Researcher: The site on cold shock protein ScoF, from Chlamydiota, mixes exposed aromatic rings with acidic and basic side chains. How does a nanobody cover the rings while accommodating the charges?

The target sequence is: MFRQGIVKWYDPAKHFGFITEDGEGNEDLFFHKSNILTEDLALEKGQRVEFDVKKSEKGLEATDIKPLTE

The starting nanobody is: QVKLEESGGGSVQTGGSLRLTCAASGRTSSIEAVGWFRQAPGKEREFVSGIYTDVDYTGYADSVKGRFTISRDNAKNTVDLQMNSLKPEDTAIYYCAALTEIGDIRYKNNYDYWGQGTQVTVSS

Predicted structure:
């Protein structure tokens, strides 16, 4: 089941950003630009997105990120 | 390789302030972020604050937000942690660490280089 949130911050030149997941008290989720599924790989601050989450010893990371247009 | 040296630790009473400095030397151009971690007796090393070298993004643990401020001086290769309104629960060994590949600054396993640590003691 995909999760949803809002792009908090993204720097395309440094290739990473953070997503604030919907819900109370959620921590920011790190993402790398390689996990963005859109053709143009363009995300902006405030963009609503859906995504999955991968867990590793390096932390939680958002994956399969795509815009959620409503 | 990168070497990190912490300074500024010491003893202070509750409500006091300390400023820690992390001085980096060696291959400092490889540093993508610097983080501060702390370890109290009997506890695991925990994230305190972190700052990316080239982007305007800082992170803070919830327990220190509003009291601690991280800053960097790229010309001096230093990162400072200003610690205000100190509490006894802030007592710990504080470590600075350097992250050389982009990753989440909040996770210790992303950091490649560590200082030896500096003791901060906050008395009642």
């Amino acid at each position: 089941m995909f999760r949803q949130g809002i792009v908090k911050w993204y720097d395309p030149a440094k290739h990473f950003g953070f997503i604030t997941e919907d819900g109370e008290g959620n921590e920011d989720l790190f993402f790398h630009k390689s996990n963005i599924l859109t053709e143009d790989l363009a995300l902006e601050k405030g963009q609503r997105v859906e995504f999955d989450v991968k867990k590793s010893e390096k932390g939680l990371e958002a994956t399969d990120i795509k815009p959620l247009t409503e | 390789q990168v070497k990190l040296e912490e300074s500024g630790g010491g003893s202070v009473q509750t409500g006091g302030s300390l400023r820690l400095t992390c001085a980096a030397s060696g291959r400092t151009s490889s540093i993508e972020a610097v983080g501060w971690f702390r370890q109290a007796p009997g506890k695991e090393r925990e994230f305190v604050s972190g700052i990316y070298t080239d982007v305007d993004y800082t992170g803070y643990a919830d327990s220190v937000k509003g009291r601690f401020t991280i800053s960097r001086d790229n010309a001096k290769n230093t990162v400072d942690l200003q610690m205000n309104s100190l509490k006894p629960e802030d007592t710990a060994i504080y470590y600075c660490a350097a992250l050389t590949e982009i990753g989440d600054i909040r996770y210790k396993n992303n950091y490649d280089y560590w200082g030896q640590g500096t003791q901060v003691t906050v008395s009642s």

Modeller: Every structure and binding effect here comes from computation, not measurement. Numbering is sequential along each chain, with no antibody scheme. The target's strands present W9, F16, F18 and F30, and its loops carry K14, E27, D28 and K58. The binder reaches them mainly through CDR2 and CDR3.

Researcher: With the starting design as the baseline, could I102V in CDR3 boost binding?

Modeller: No, predicted binding stays about level. Valine touches the target's F16 and F30 just as isoleucine does, so the extra carbon seems dispensable. The binder's Y57 picks up target K8, but the baseline keeps I102.

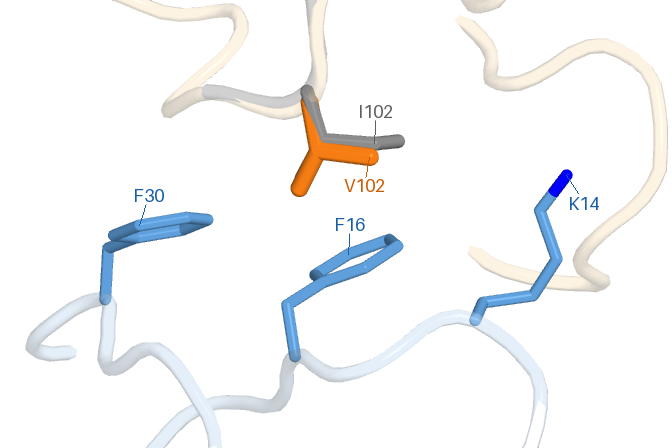
I102V beside target K14, F16 and F30, with the old side chain gray, the new one orange and target residues blue. Each close-up shows one of several predicted models, with close polar atoms joined by dashes; the text goes by what most predictions agree on, which may be fewer bonds.

Researcher: How does binding shift, if at all, with S30I in CDR1?

Modeller: It shows no real shift in the prediction. Neither side chain makes lasting contact with the target, so the added hydrocarbon presumably has nothing to cover. S30 stays.

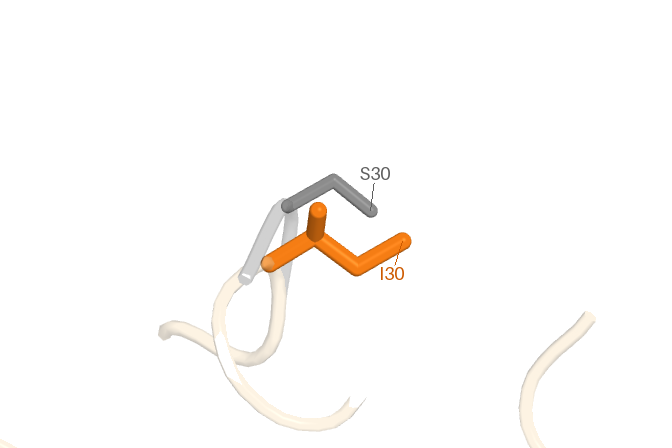
S30I, with no target residue near enough to draw.

Researcher: Should I expect D104L in CDR3 to boost binding?

Modeller: No, expect a steep decline. The aspartate lies against target F30. Leucine might seem a natural partner for that ring, yet the variant has no reliable modelled placement. D104 stays.

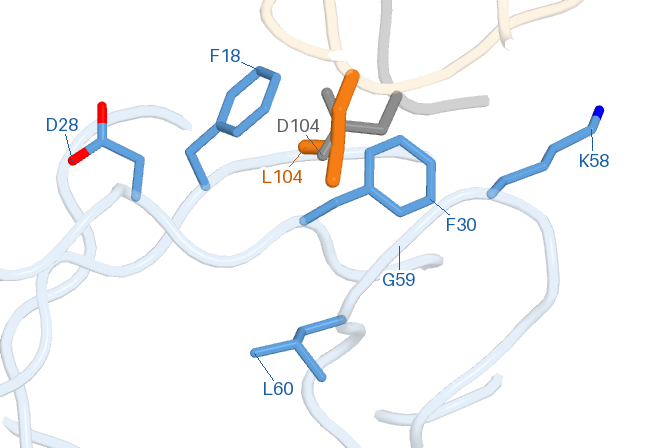
D104L with target F18, D28, F30, K58, G59 and L60.

Researcher: How would you classify the effect of Y52R+I102T?

Modeller: Predicted binding is greatly decreased. In the baseline, Y52 in CDR2 covers target F16 and F18, while I102 covers F16 and F30. With both replaced, no dependable complex emerges. More polar side chains may suit these rings poorly, though neither replacement can be blamed individually. Both are dropped.

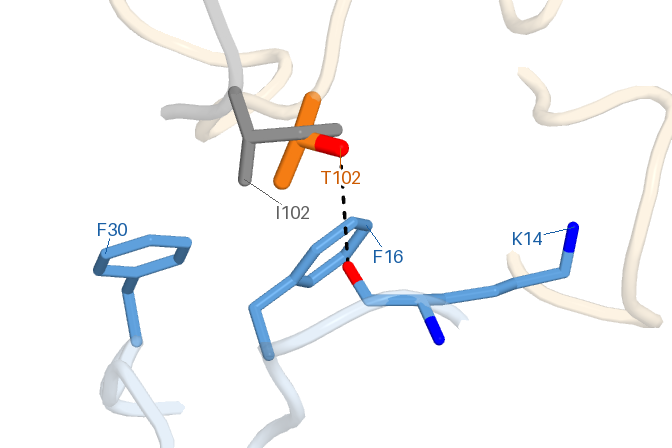
I102T, one of the paired replacements, with target K14, F16 and F30.

Researcher: How would binding shift with D104S?

Modeller: It would likely weaken sharply. Serine is polar, but shorter than the aspartate that meets target F30, and uncharged. The binder's position becomes uncertain, suggesting that polarity alone is insufficient. The baseline stands.

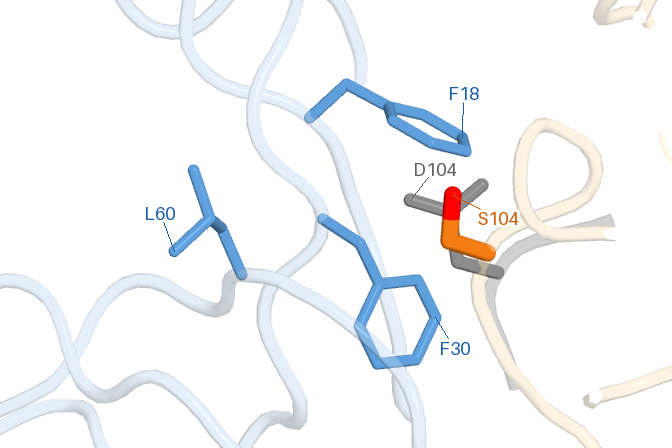
D104S with target F18, F30 and L60.

Researcher: Could G103W in CDR3 strengthen binding?

Modeller: Yes, it likely does. Glycine only grazes target F30, whereas tryptophan lies against F30, H32 and K58. Its broad ring plausibly covers surface that was left open. The binder's I102 also reaches target K14, while N109 loses its hydrogen bond to the target's E57 backbone. This variant becomes the baseline.

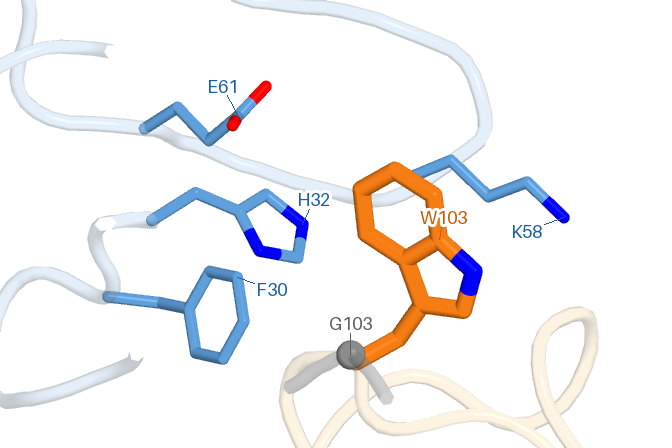
G103W with target F30, H32, K58 and E61.

Researcher: Which way, if any, does D104T move binding?

Modeller: Far downward, in the prediction. Threonine still touches target F30, but the binder loses its E32 salt bridge and I102 contact with target K14, along with V55's contact with target D11. Since leucine and serine also fare badly, aspartate's charge or its influence on loop shape may matter, although it shows no salt bridge. D104 is retained.

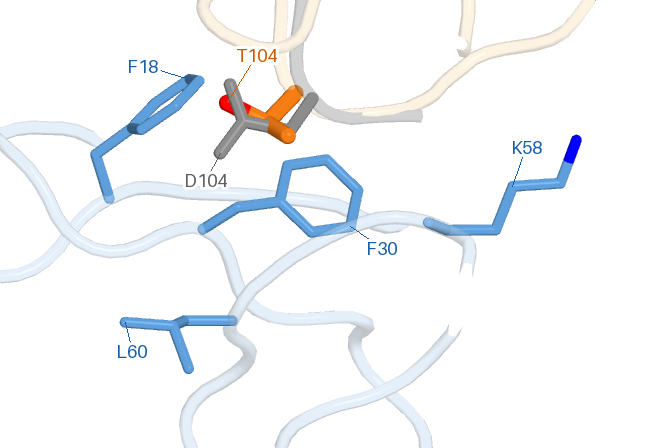
D104T with target F18, F30, K58 and L60.

Researcher: Should I expect a boost from W103N?

Modeller: No, expect a decline. Asparagine keeps target F30 but gives up H32 and K58. The binder's D104 gains target F18 and the N109 hydrogen bond returns, apparently without making up for the missing ring. W103 stays.

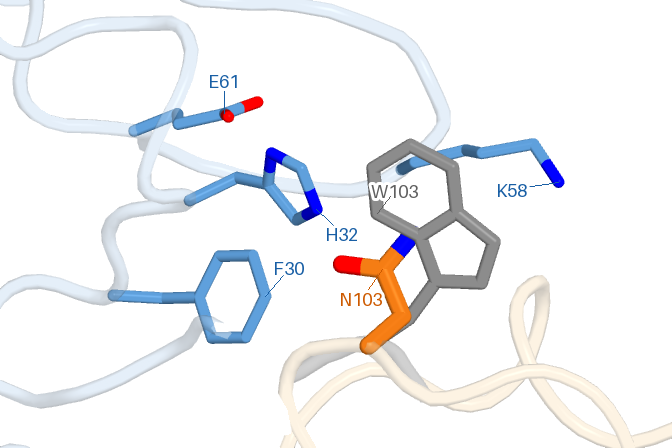
W103N with target F30, H32, K58 and E61.

Researcher: Does Y107L in CDR3 leave binding increased, decreased or unchanged?

Modeller: Decreased, by prediction. Tyrosine rests on the target's loop at K58 and G59, which leucine only brushes. A flat ring probably fits the exposed glycine backbone better than a shorter, branched chain. Y107 stays.

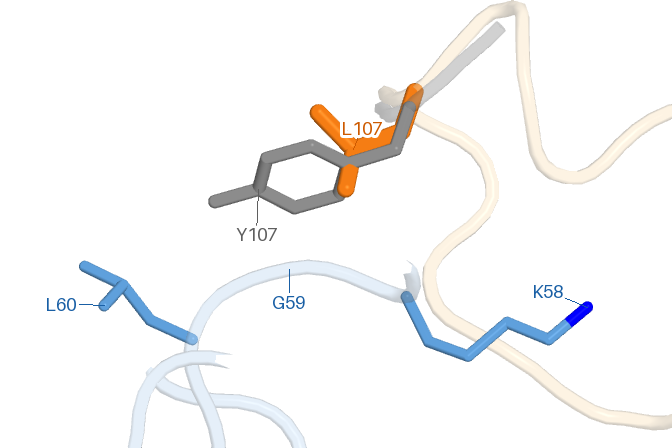
Y107L with target K58, G59 and L60.

Researcher: What happens to binding if the binder takes on Y57L+R106K?

Modeller: It probably strengthens. In CDR2, Y57 touches target W9 and F18 and hydrogen-bonds to D28. Leucine gives up that bond, keeps both rings and adds F16. In CDR3, lysine preserves arginine's hydrogen bond to the D28 backbone and also lies against E27.

Elsewhere, the binder's D104 gains target F18, while V55 loses D11 and F16. The credit cannot be divided between the replacements, and both enter the baseline.

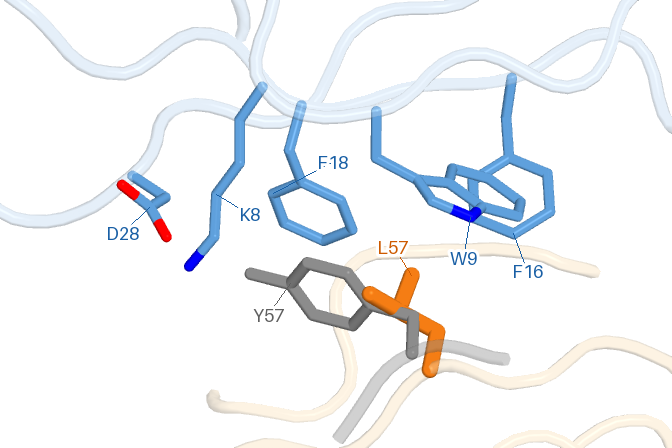
Y57L, one of the paired replacements, with target K8, W9, F16, F18 and D28.

Researcher: Could W103E improve binding?

Modeller: No, it likely reduces binding. Glutamate forms a salt bridge with target K58 but abandons F30 and H32. An exposed charge pair, competing with water, seems worth less here than tryptophan's broad coverage. The baseline keeps W103.

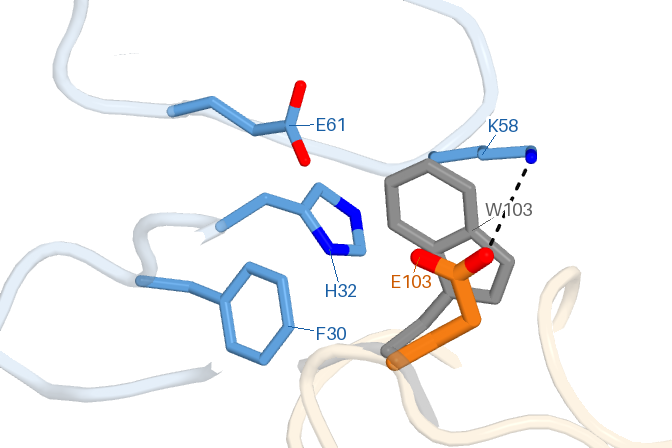
W103E with target F30, H32, K58 and E61.

Researcher: Can you tell me how binding responds to Y107K?

Modeller: It shifts far downward in the prediction, with no trustworthy arrangement of the complex. The ring against target K58 and G59 is gone, and a positive charge near K58 may add repulsion. Y107 remains.

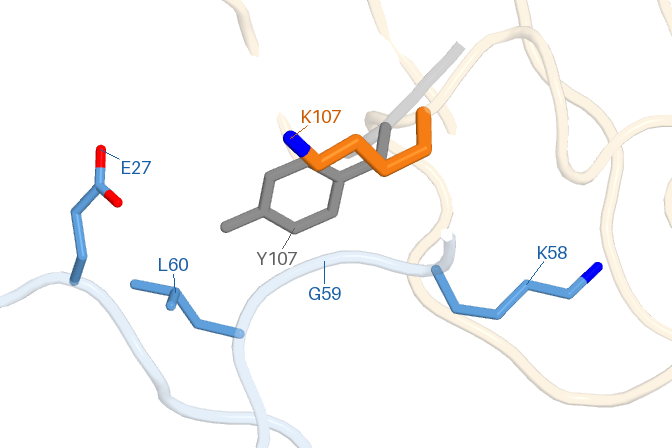
Y107K with target E27, K58, G59 and L60.

Researcher: Should I expect L57R to boost binding?

Modeller: Yes, a boost is likely. Leucine touches target W9, F16 and F18, whereas arginine touches only W9. The binder's Y52 gains W9, and V55 trades W9 for D11 and F16. Meanwhile, W103 loses target H32 and Y107 loses target K58.

Arginine's flat, charged tip can interact favorably with a tryptophan ring, which may contribute, but the contacts alone don't explain the gain. R57 joins the baseline.

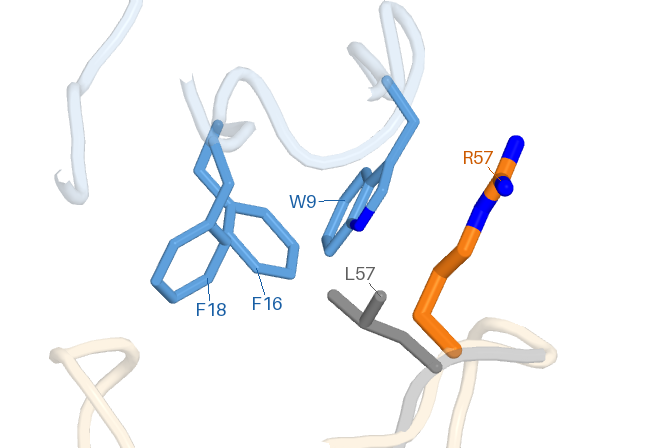
L57R with target W9, F16 and F18.

Researcher: How would you classify K106L+Y107W?

Modeller: Predicted binding is greatly decreased, and the binder has no convincing placement. In the baseline, K106 meets target E27 and the D28 backbone, while Y107 rests on G59. Leucine has no side-chain hydrogen-bond donor, and tryptophan may be too bulky, but either or both could be responsible. Neither is kept.

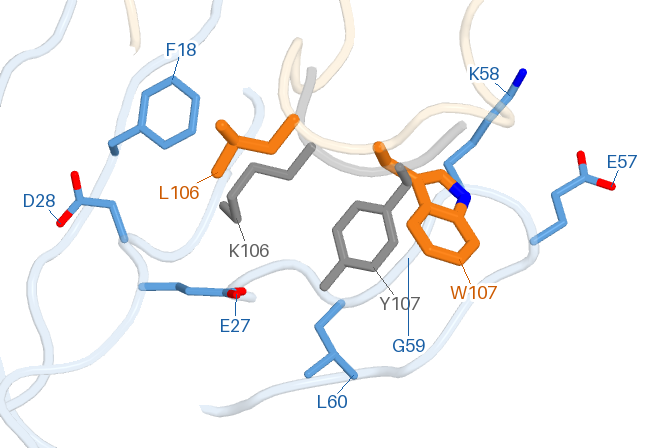
K106L+Y107W with target F18, E27, D28, E57, K58, G59 and L60.

Researcher: How would binding shift with R57Y?

Modeller: It would likely weaken. Tyrosine keeps target W9 and restores the F18 contact and D28 hydrogen bond. The binder's V55 regains W9, but Y52 loses it, and D54 no longer nestles against target K14. Arginine thus outdoes both tyrosine and leucine while touching less, perhaps through its charge or the way its neighbors settle. R57 stays.

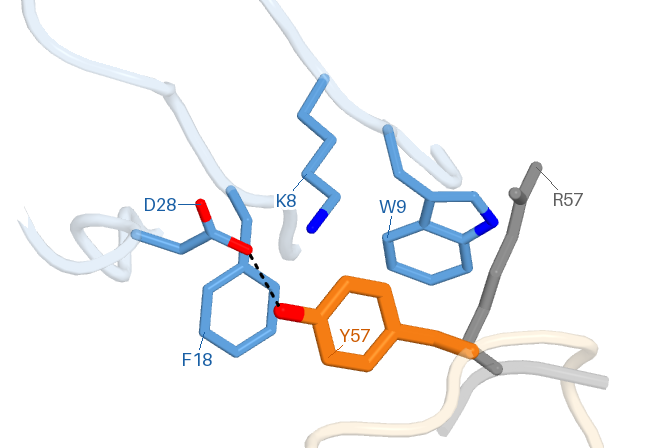
R57Y with target K8, W9, F18 and D28.

Researcher: Could D104G+Y107N boost binding?

Modeller: No, it likely reduces binding severely, leaving no credible bound arrangement. The pair removes the aspartate against target F18 and F30 and the ring against G59. Both positions are sensitive on their own, so each replacement may contribute. The baseline is unchanged.

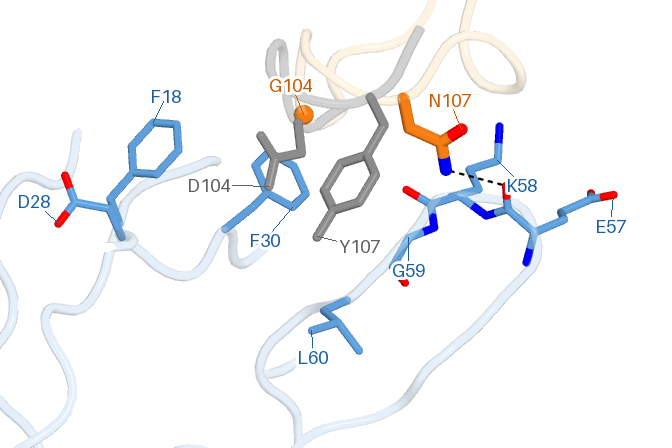
D104G+Y107N with target F18, D28, F30, E57, K58, G59 and L60.

Researcher: Which design comes out best overall?

Modeller: The one carrying Y57R+G103W+R106K. It is predicted to bind far better than the starting nanobody, with a confidently modelled interface.

Its sequence is: QVKLEESGGGSVQTGGSLRLTCAASGRTSSIEAVGWFRQAPGKEREFVSGIYTDVDRTGYADSVKGRFTISRDNAKNTVDLQMNSLKPEDTAIYYCAALTEIWDIKYKNNYDYWGQGTQVTVSS

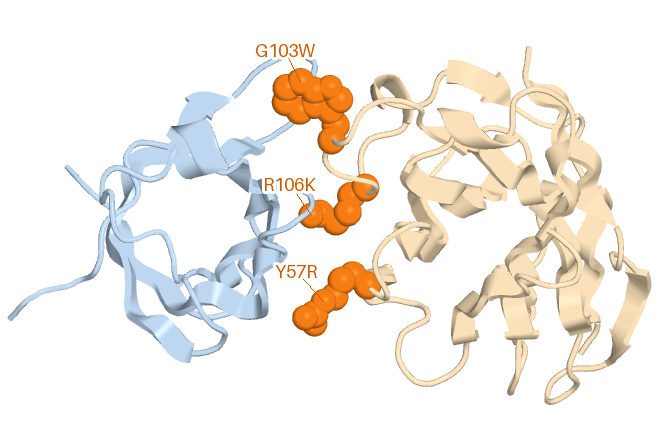
The whole final complex, with the target pale blue, the binder pale orange and side chains that differ from the start as orange spheres.

Researcher: What does this target want from a binder?

Modeller: The predictions favor broad coverage of its aromatic face. Tryptophan at binder position 103 spans target F30 and K58, isoleucine or valine at 102 covers F16 and F30, and Y52 meets W9, F16 and F18. They also favor arginine at 57 against W9, aspartate at 104 beside F18 and F30, and tyrosine at 107 over G59.

Around the rim, the modelled binder pairs E32 and D54 with target K14, and hydrogen-bonds K106 and N110 to the backbones of target D28 and K58, respectively. The separate contributions of these rim contacts, and of Y52, remain untested.

The predictions argue against replacing D104 with leucine, serine or threonine, trading W103 for a smaller residue, or putting leucine or lysine at 107. They favor keeping the rings covered and those side chains in place, even when an alternative offers an extra salt bridge or hydrogen bond.